Mutating a nanobody against an Actinomycetes transcriptional regulator

The target is a transcriptional regulator from Actinomycetes: MTTSGRPLKDILPNVIHSPIRLSILGVLNQVDQIYFSDLKGLIGVSDAELSRQLRVLEQDHIVAISKRRENRKSVTVVSLTEDGRSRFEDYLSELNTIVNGRL

The starting nanobody, numbered sequentially along its chain, is: QVQLQESGGGLVQAGGSLRLSCAASGRTFSINAMGWFRQAPGKEREFVAAVKFFRGKTYYADSVKGRFTISRDNAKNTVFLQMNSLKPEDTAVYYCAGARLGPVRRKEEEFDYWGKGTQVTVSS

In silico complex, binder last:
């Protein structure tokens, strides 16, 4: 069986295969959920940039964004959806095959 | 914002056991790994053990492997350090620590939140 029966963009989808979105998904794949503020600090981007990137991921149903009230403040919590985690793990598996499976 | 509270320290005979607890409160979603460091008088603080919350991977210093076990109670945002076969050299202040992402290098700078510490004294 070939390592890729399909074009590379179909195995490594552009919604995931992006420098910033890959960094975001890498963090989200290590946690159940995370505050927007903590995620921003870890990635090192502006509020506006993180919001824009998360919107792309949310529109493709890869992440879930929840707003909560904690101590009379509105906070935003971000997580991978079940589907998003599965798709990201598939991405990592395919990436690993490309870089190591042909040795 | 995040408060860590240790408990369970005390005086114990060599060869004995203690169980330390650390409860997290406040913005607990900021914590994705917790661990323990210790500091004996006149020495630098050293790593003891840690657990990542996602998938539960654990880490131990070589000096405590096989004697200490770290575990977590997900429902209570609490971690435990079971310390068996205690030796006088285990005498130290034990600090609970929390991190936004789990440790890669098992060093102090990877931990964002710290408790005030609990004394463990192991007598001969």
């Amino acid at each position: 069986m070939t390592t890729s029966g399909r074009p590379l963009k179909d195995i490594l989808p552009n919604v995931i295969h992006s420098p910033i979105r890959l960094s975001i998904l890498g963090v989200l794949n290590q946690v159940d959920q995370i505050y927007f503020s903590d995620l921003k600090g870890l990635i090192g981007v502006s509020d506006a940039e993180l919001s824009r990137q998360l919107r792309v991921l949310e529109q493709d149903h890869i992440v879930a964004i929840s707003k909560r009230r904690e101590n009379r403040k509105s906070v935003t919590v971000v997580s991978l959806t079940e589907d998003g985690r599965s798709r990201f793990e598939d991405y990592l598996s395919e990436l690993n095959t490309i870089v190591n499976g042909r040795l | 914002q995040v408060q860590l509270q240790e408990s369970g320290g005390g005086l114990v005979q060599a060869g004995g056991s203690l169980r330390l607890s650390c409860a997290a409160s406040g913005r607990t979603f900021s914590i994705n790994a917790m661990g323990w460091f210790r500091q004996a008088p006149g020495k630098e603080r050293e790593f003891v053990a840690a657990v990542k919350f996602f998938r539960g991977k654990t880490y131990y210093a070589d000096s405590v492997k096989g004697r200490f076990t770290i575990s977590r109670d997900n429902a209570k945002n609490t971690v435990f350090l079971q310390m068996n076969s205690l030796k006088p050299e285990d005498t130290a202040v034990y600090y609970c620590a929390g991190a936004r992402l789990g440790p890669v290098r098992r060093k102090e700078e990877e931990f964002d939140y710290w408790g005030k510490g609990t004394q463990v004294t192991v007598s001969s």

Every structure and binding outcome here is a computed prediction rather than a measurement.

The first mutant is Phe29→Asp + Phe54→Leu. In the starting baseline, the binder's Phe29 (CDR1) rests on target Gln33, Tyr35 and Val77, and its Phe54 (CDR2) on target Asn29 through Asp32 and Arg85. The predicted effect on binding is detrimental. No reliable pose emerges, and the loss cannot be assigned to either mutation.

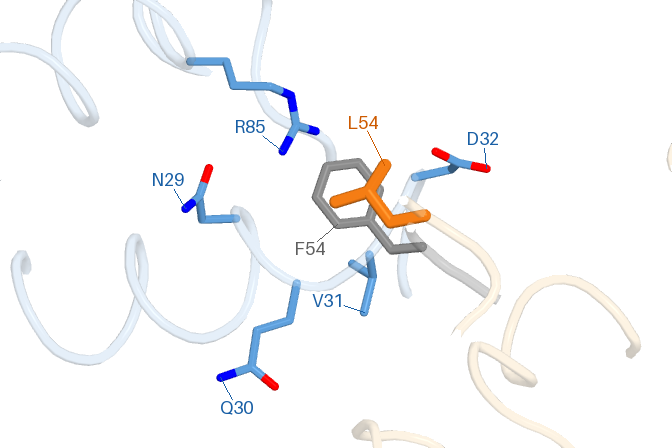
Phe54→Leu beside target Asn29 through Asp32 and Arg85, with the old side chain gray, the new one orange and the target blue. Throughout, dashed lines are the polar contacts of just the one model drawn; the text follows the consensus of the predictions, so the two can differ.

Ser30→Asp changes a CDR1 residue that hydrogen-bonds to target Asp38. Upon this mutation, the complex is predicted to form less readily. The pose is uncertain, but a carboxylate would probably repel Asp38 where the hydroxyl could donate a bond.

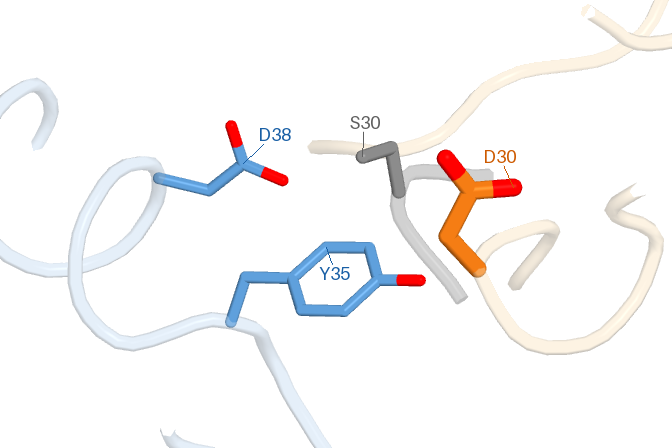
Ser30→Asp with target Tyr35 and Asp38.

Phe54→Asn + Arg100→Ser removes the ring near target Val31 and a CDR3 side chain lying against target Asp38. If the binder undergoes both, its complex is expected to form less readily. It finds no dependable placement, perhaps because two small polar residues cover less surface.

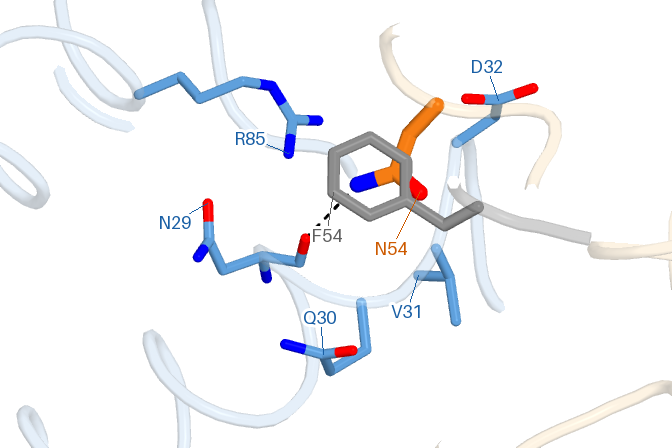
Phe54→Asn with target Asn29 through Asp32 and Arg85.

Ser30→Asp + Phe54→Leu alters both the bond to target Asp38 and the packing around target Val31. This is a predicted loss for binding, with no trustworthy pose. Asp30 is unfavorable alone, so the result says little about Leu54.

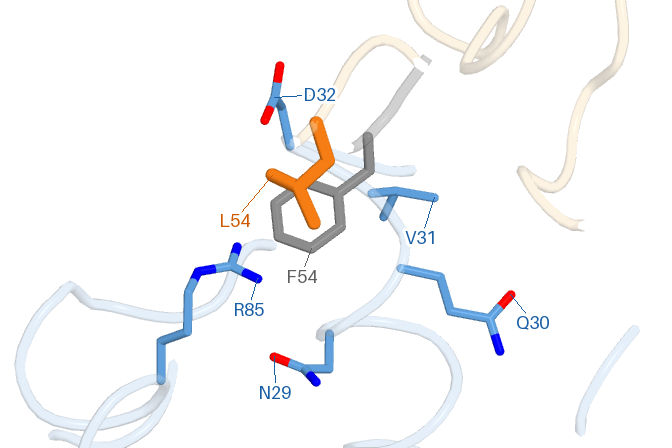
Phe54→Leu with target Asn29 through Asp32 and Arg85.

Phe29→Leu + Ser30→Asn changes the CDR1 neighbors that meet target Tyr35 and Asp38. This mutant is predicted to bind worse. Both substitutions are chemically mild, and without a settled pose the cause stays unclear.

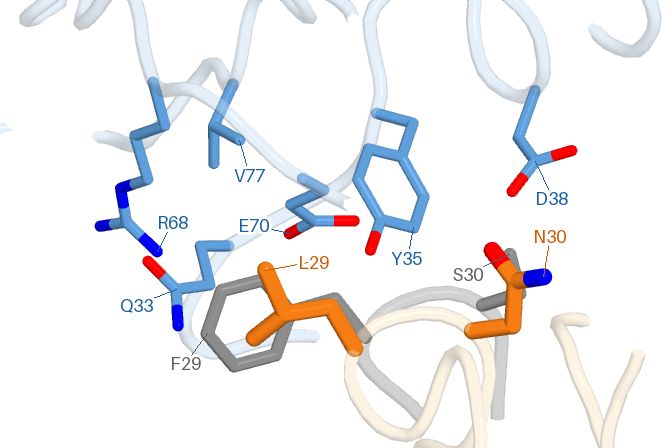
Phe29→Leu + Ser30→Asn with target Gln33, Tyr35, Asp38 and Val77.

Arg55→Gly + Arg100→Ser replaces the CDR2 arginine that forms a salt bridge with target Glu89, along with the one against target Asp38. The computed effect on binding is detrimental. The placement is unreliable, but glycine cannot keep that bridge, which plausibly contributes.

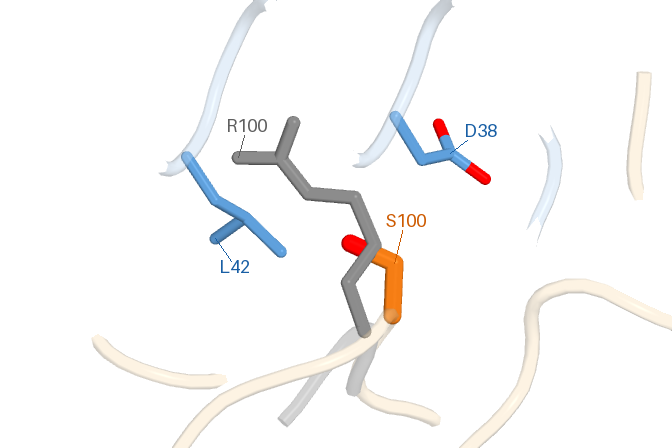
Arg100→Ser, overlaid on the baseline pose, with target Asp38 and Leu42.

Asn32→Trp + Phe54→Asp changes two binder residues that touch target Val31, one in CDR1 and one in CDR2. With these mutations, the modeled complex forms less readily and has no well-defined arrangement. Tryptophan may crowd the site, or the new carboxylate may repel target Asp32.

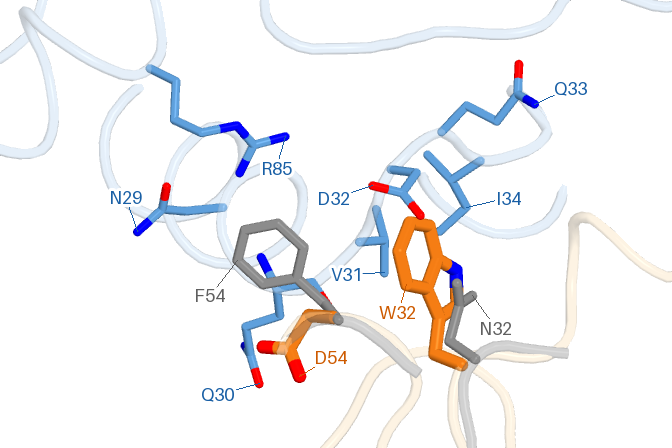
Asn32→Trp + Phe54→Asp, overlaid on the baseline pose, with target Val31, Asp32, Gln33 and Arg85.

Phe29→Asp + Arg100→Asn replaces the side chains on target Tyr35 and Asp38. If the binder takes both, the complex is expected to form less readily. No convincing pose results. The added negative charge may sit poorly near target Asp38 and Glu70.

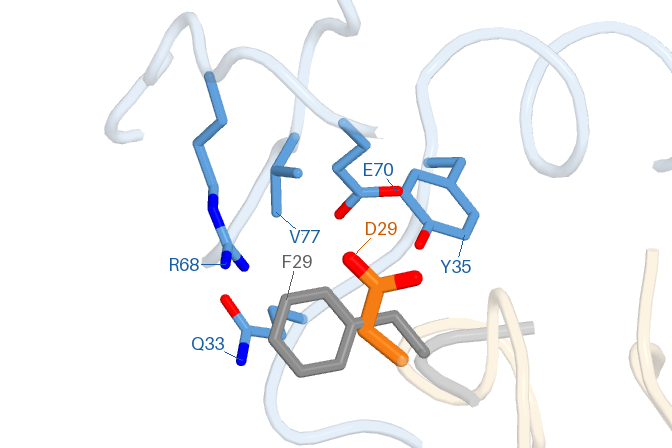
Phe29→Asp, overlaid on the baseline pose, with target Gln33, Tyr35, Arg68 and Glu70.

Arg100→Ile changes only the CDR3 residue that lies against target Asp38 without forming a salt bridge. It is a predicted gain for binding and becomes the baseline. Isoleucine still touches Asp38 and also reaches target Leu42, suggesting that this helical surface suits compact, nonpolar bulk better than a long charged chain.

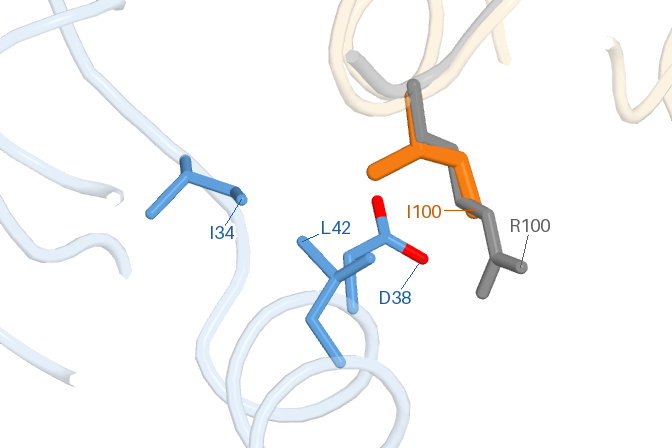
Arg100→Ile with target Ile34, Asp38 and Leu42.

Next comes Phe29→Met + Arg55→Tyr. In the new baseline, Phe29 contacts target Gln33, Tyr35 and Arg68, while Arg55 pairs with target Glu89 close to the like-charged Arg85. This mutant is predicted to bind worse. Methionine keeps the ring's partners and adds target Val77, whereas tyrosine trades the salt bridge for a hydrogen bond to the backbone of target Asn29. That trade is the likelier cost.

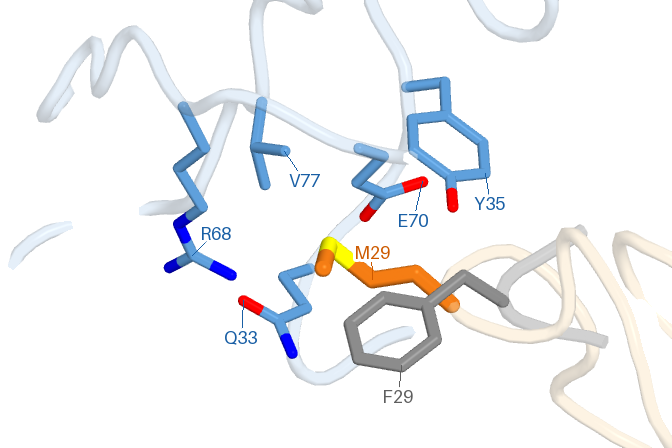
Phe29→Met with target Gln33, Tyr35, Arg68 and Val77.

Phe29→Tyr + Asn32→Gln extends the side chains on target Tyr35 and Val31. The predicted effect on binding is neutral, so the baseline stands. Tyr29 hydrogen-bonds to target Arg68, and Gln32 to the backbone of target Gln33. Such bonds may only repay the cost of displacing water.

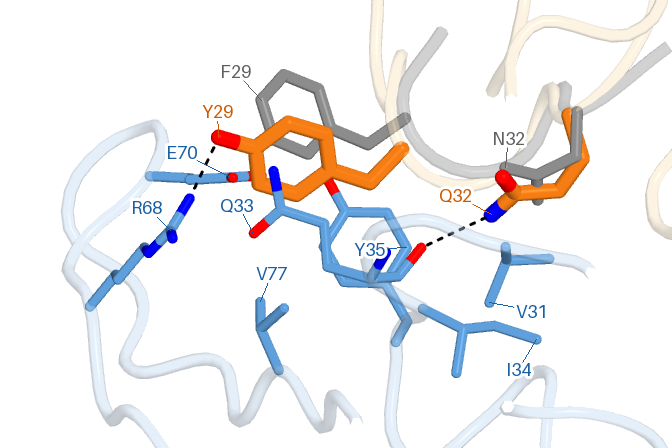
Phe29→Tyr + Asn32→Gln with target Val31, Gln33, Tyr35 and Arg68.

Phe29→Tyr + Ser30→Asp again alters the pair facing target Tyr35 and Asp38. Upon these mutations, the complex is predicted to form far less readily, and no credible pose remains. Since Tyr29 is tolerated alongside Gln32 and Asp30 is harmful alone, repulsion from Asp38 is the probable cause.

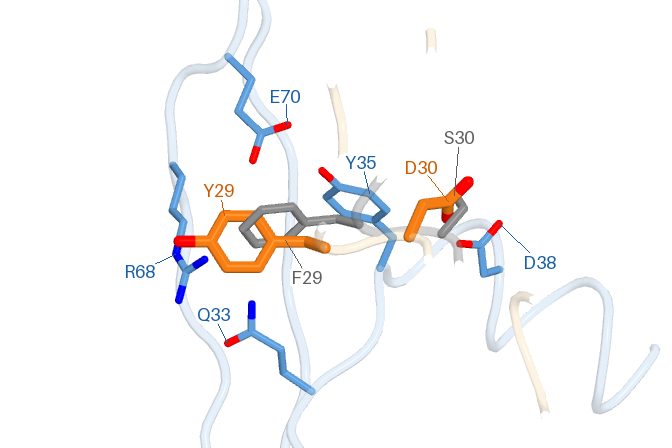
Phe29→Tyr + Ser30→Asp with target Tyr35, Asp38 and Arg68.

Arg27→Tyr + Arg55→His replaces two charged residues. The binder's Arg27 (CDR1) lies on target Tyr35, hydrogen-bonds to Ser37 and pairs with Asp38, while Arg55 pairs with target Glu89. If both change, the complex is expected to form less readily. Tyr27 contacts target Tyr35, Glu70 and Asn71, but His55 holds no lasting contact. Both salt bridges disappear and CDR3 loses some packing, which probably outweighs the new contacts.

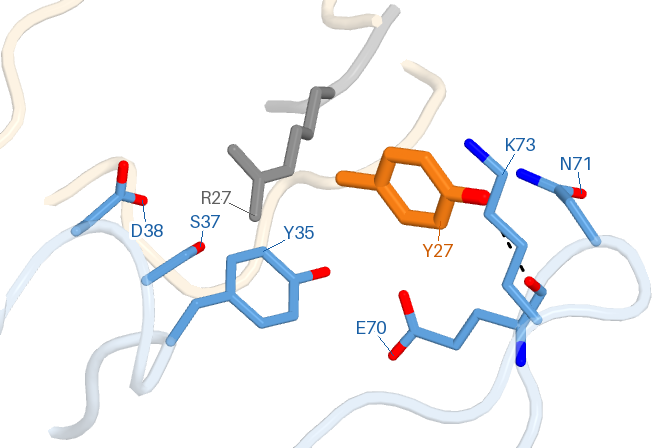
Arg27→Tyr with target Tyr35, Ser37, Asp38, Glu70 and Asn71.

Arg27→Leu changes only the arginine that meets target Tyr35, Ser37 and Asp38. This is a predicted loss for binding. Leucine lies against target Tyr35 and Glu70 but cannot make the polar bonds, which seem to matter in this baseline. Elsewhere, the binder's Lys52 loses its bond to target Gln30, and CDR3 loses contacts.

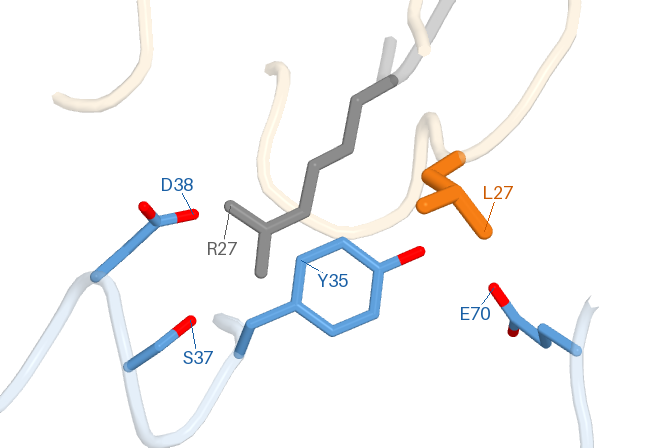
Arg27→Leu with target Tyr35, Ser37, Asp38 and Glu70.

Leu101→Val shortens a CDR3 residue nestled against target Val27, Gln30 and Leu42. The mutant is predicted to bind about the same and is not kept. Valine no longer reaches Val27, and the binder's Ile100 loses Leu42, so those two contacts appear dispensable.

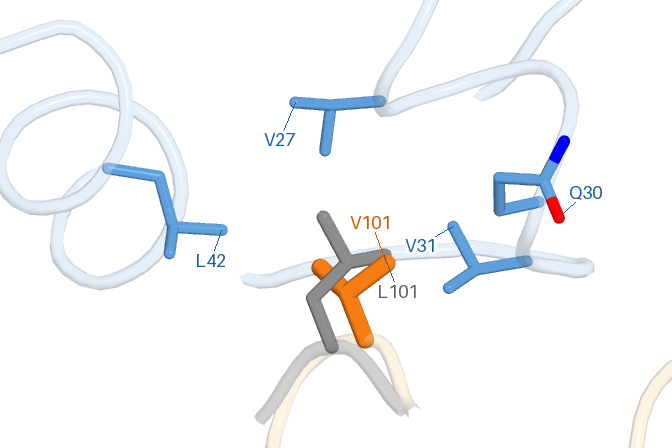
Leu101→Val with target Val27, Gln30 and Leu42.

Ser30→Arg replaces the hydroxyl bonded to target Asp38. The computed effect on binding is neutral, leaving the baseline unchanged. Arg30 forms a salt bridge with Asp38 and rests on target Tyr35, but the binder's Arg27 loses its bond to target Ser37. The gains and losses may cancel.

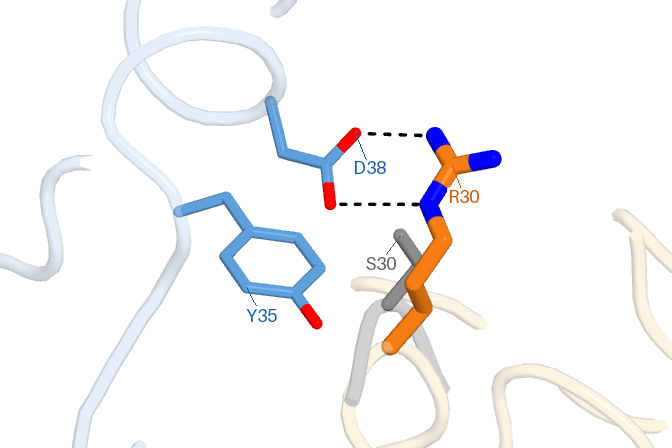
Ser30→Arg with target Tyr35 and Asp38.

Phe29→Ser + Phe54→Leu removes the rings on target Gln33, Tyr35 and Arg68 and on target Gln30 through Asp32 and Arg85. Upon these mutations, the complex is predicted to form far more readily, and this becomes the baseline. Leu54 keeps the same partners, and Ser29 hydrogen-bonds to target Glu70. The binder's Thr28, Ser29 and Ser30 each gain a hydrogen bond to target Tyr35 involving backbone atoms, although CDR3 loses some packing. A small serine may let CDR1 settle closer, but neither mutation is tested alone.

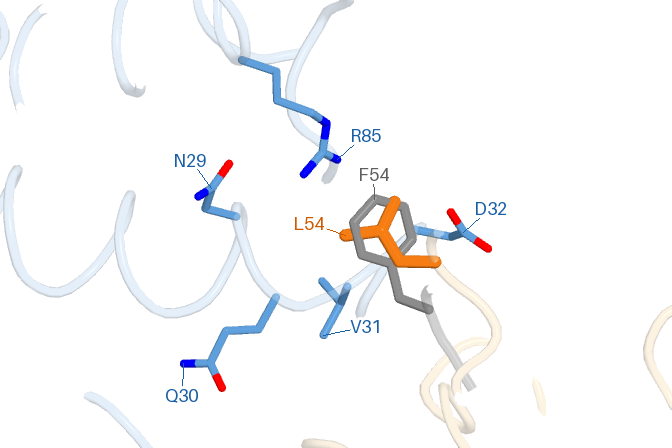
Phe54→Leu with target Asn29 through Asp32 and Arg85.

In Arg27→Leu + Val104→Ser, the outgoing arginine touches target Tyr35 and Ser37 but now lacks its salt bridge, and the CDR3 valine has no persistent target contact. If the binder undergoes both mutations, the complex is expected to form more readily, so both are kept. Leu27 packs against target Tyr35 and Glu70, while Ser104 stays clear of the target. With no bridge to forfeit, leucine may cost less than before, though serine could also help indirectly.

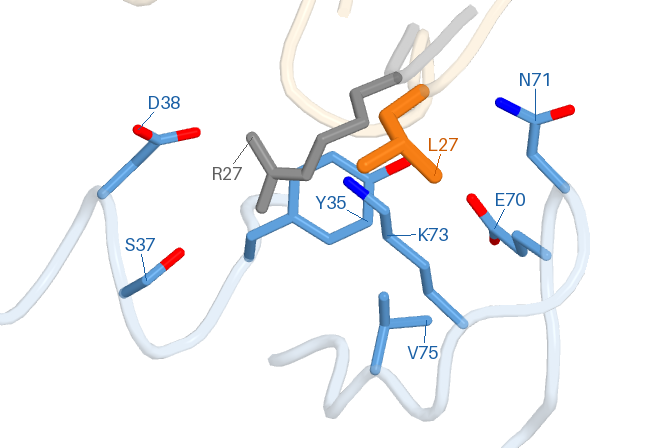
Arg27→Leu with target Tyr35, Ser37, Asp38 and Glu70.

The best design carries Arg27→Leu + Phe29→Ser + Phe54→Leu + Arg100→Ile + Val104→Ser. It has a confidently modeled interface and is predicted to bind far better than the start.

Its sequence is: QVQLQESGGGLVQAGGSLRLSCAASGLTSSINAMGWFRQAPGKEREFVAAVKFLRGKTYYADSVKGRFTISRDNAKNTVFLQMNSLKPEDTAVYYCAGAILGPSRRKEEEFDYWGKGTQVTVSS

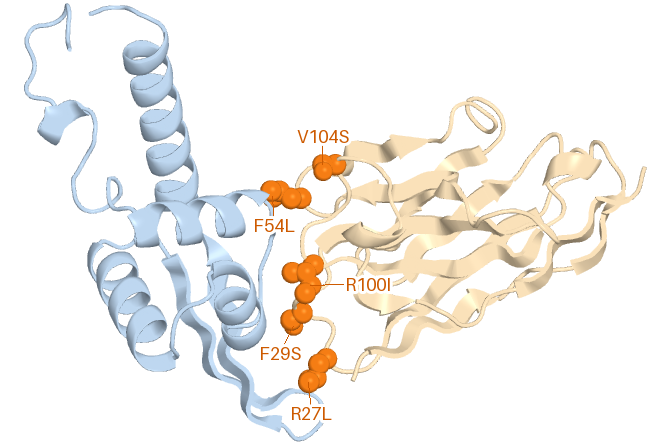
The final complex, with the target pale blue, the binder pale orange and the mutated side chains as orange spheres.

Against this target, the predictions favor a CDR1 that lies closely along target Tyr35, with hydrogen bonds from binder positions 28 to 30. They favor a small polar residue at 29, within reach of target Arg68 and Glu70, and a donor at 30 for target Asp38, where serine and arginine perform similarly. Binder Asn32 adds bonds to the backbone of target Asp32 and Gln33. Position 27 depends on context, with arginine preferred while it pairs with Asp38 and leucine acceptable in the later design.

Elsewhere, the predictions favor nonpolar side chains on the binder: leucine at 54 by target Val31, isoleucine at 100 by target Ile34 and Asp38, and leucine or valine at 101 on target Leu42. Arg55 appears worth keeping for its bridge to target Glu89. The clearest thing to avoid is aspartate at 30. Aspartate at 29, small polar residues at 54 or 100, and replacements for Arg55 also fare poorly, though that evidence comes only from paired mutations.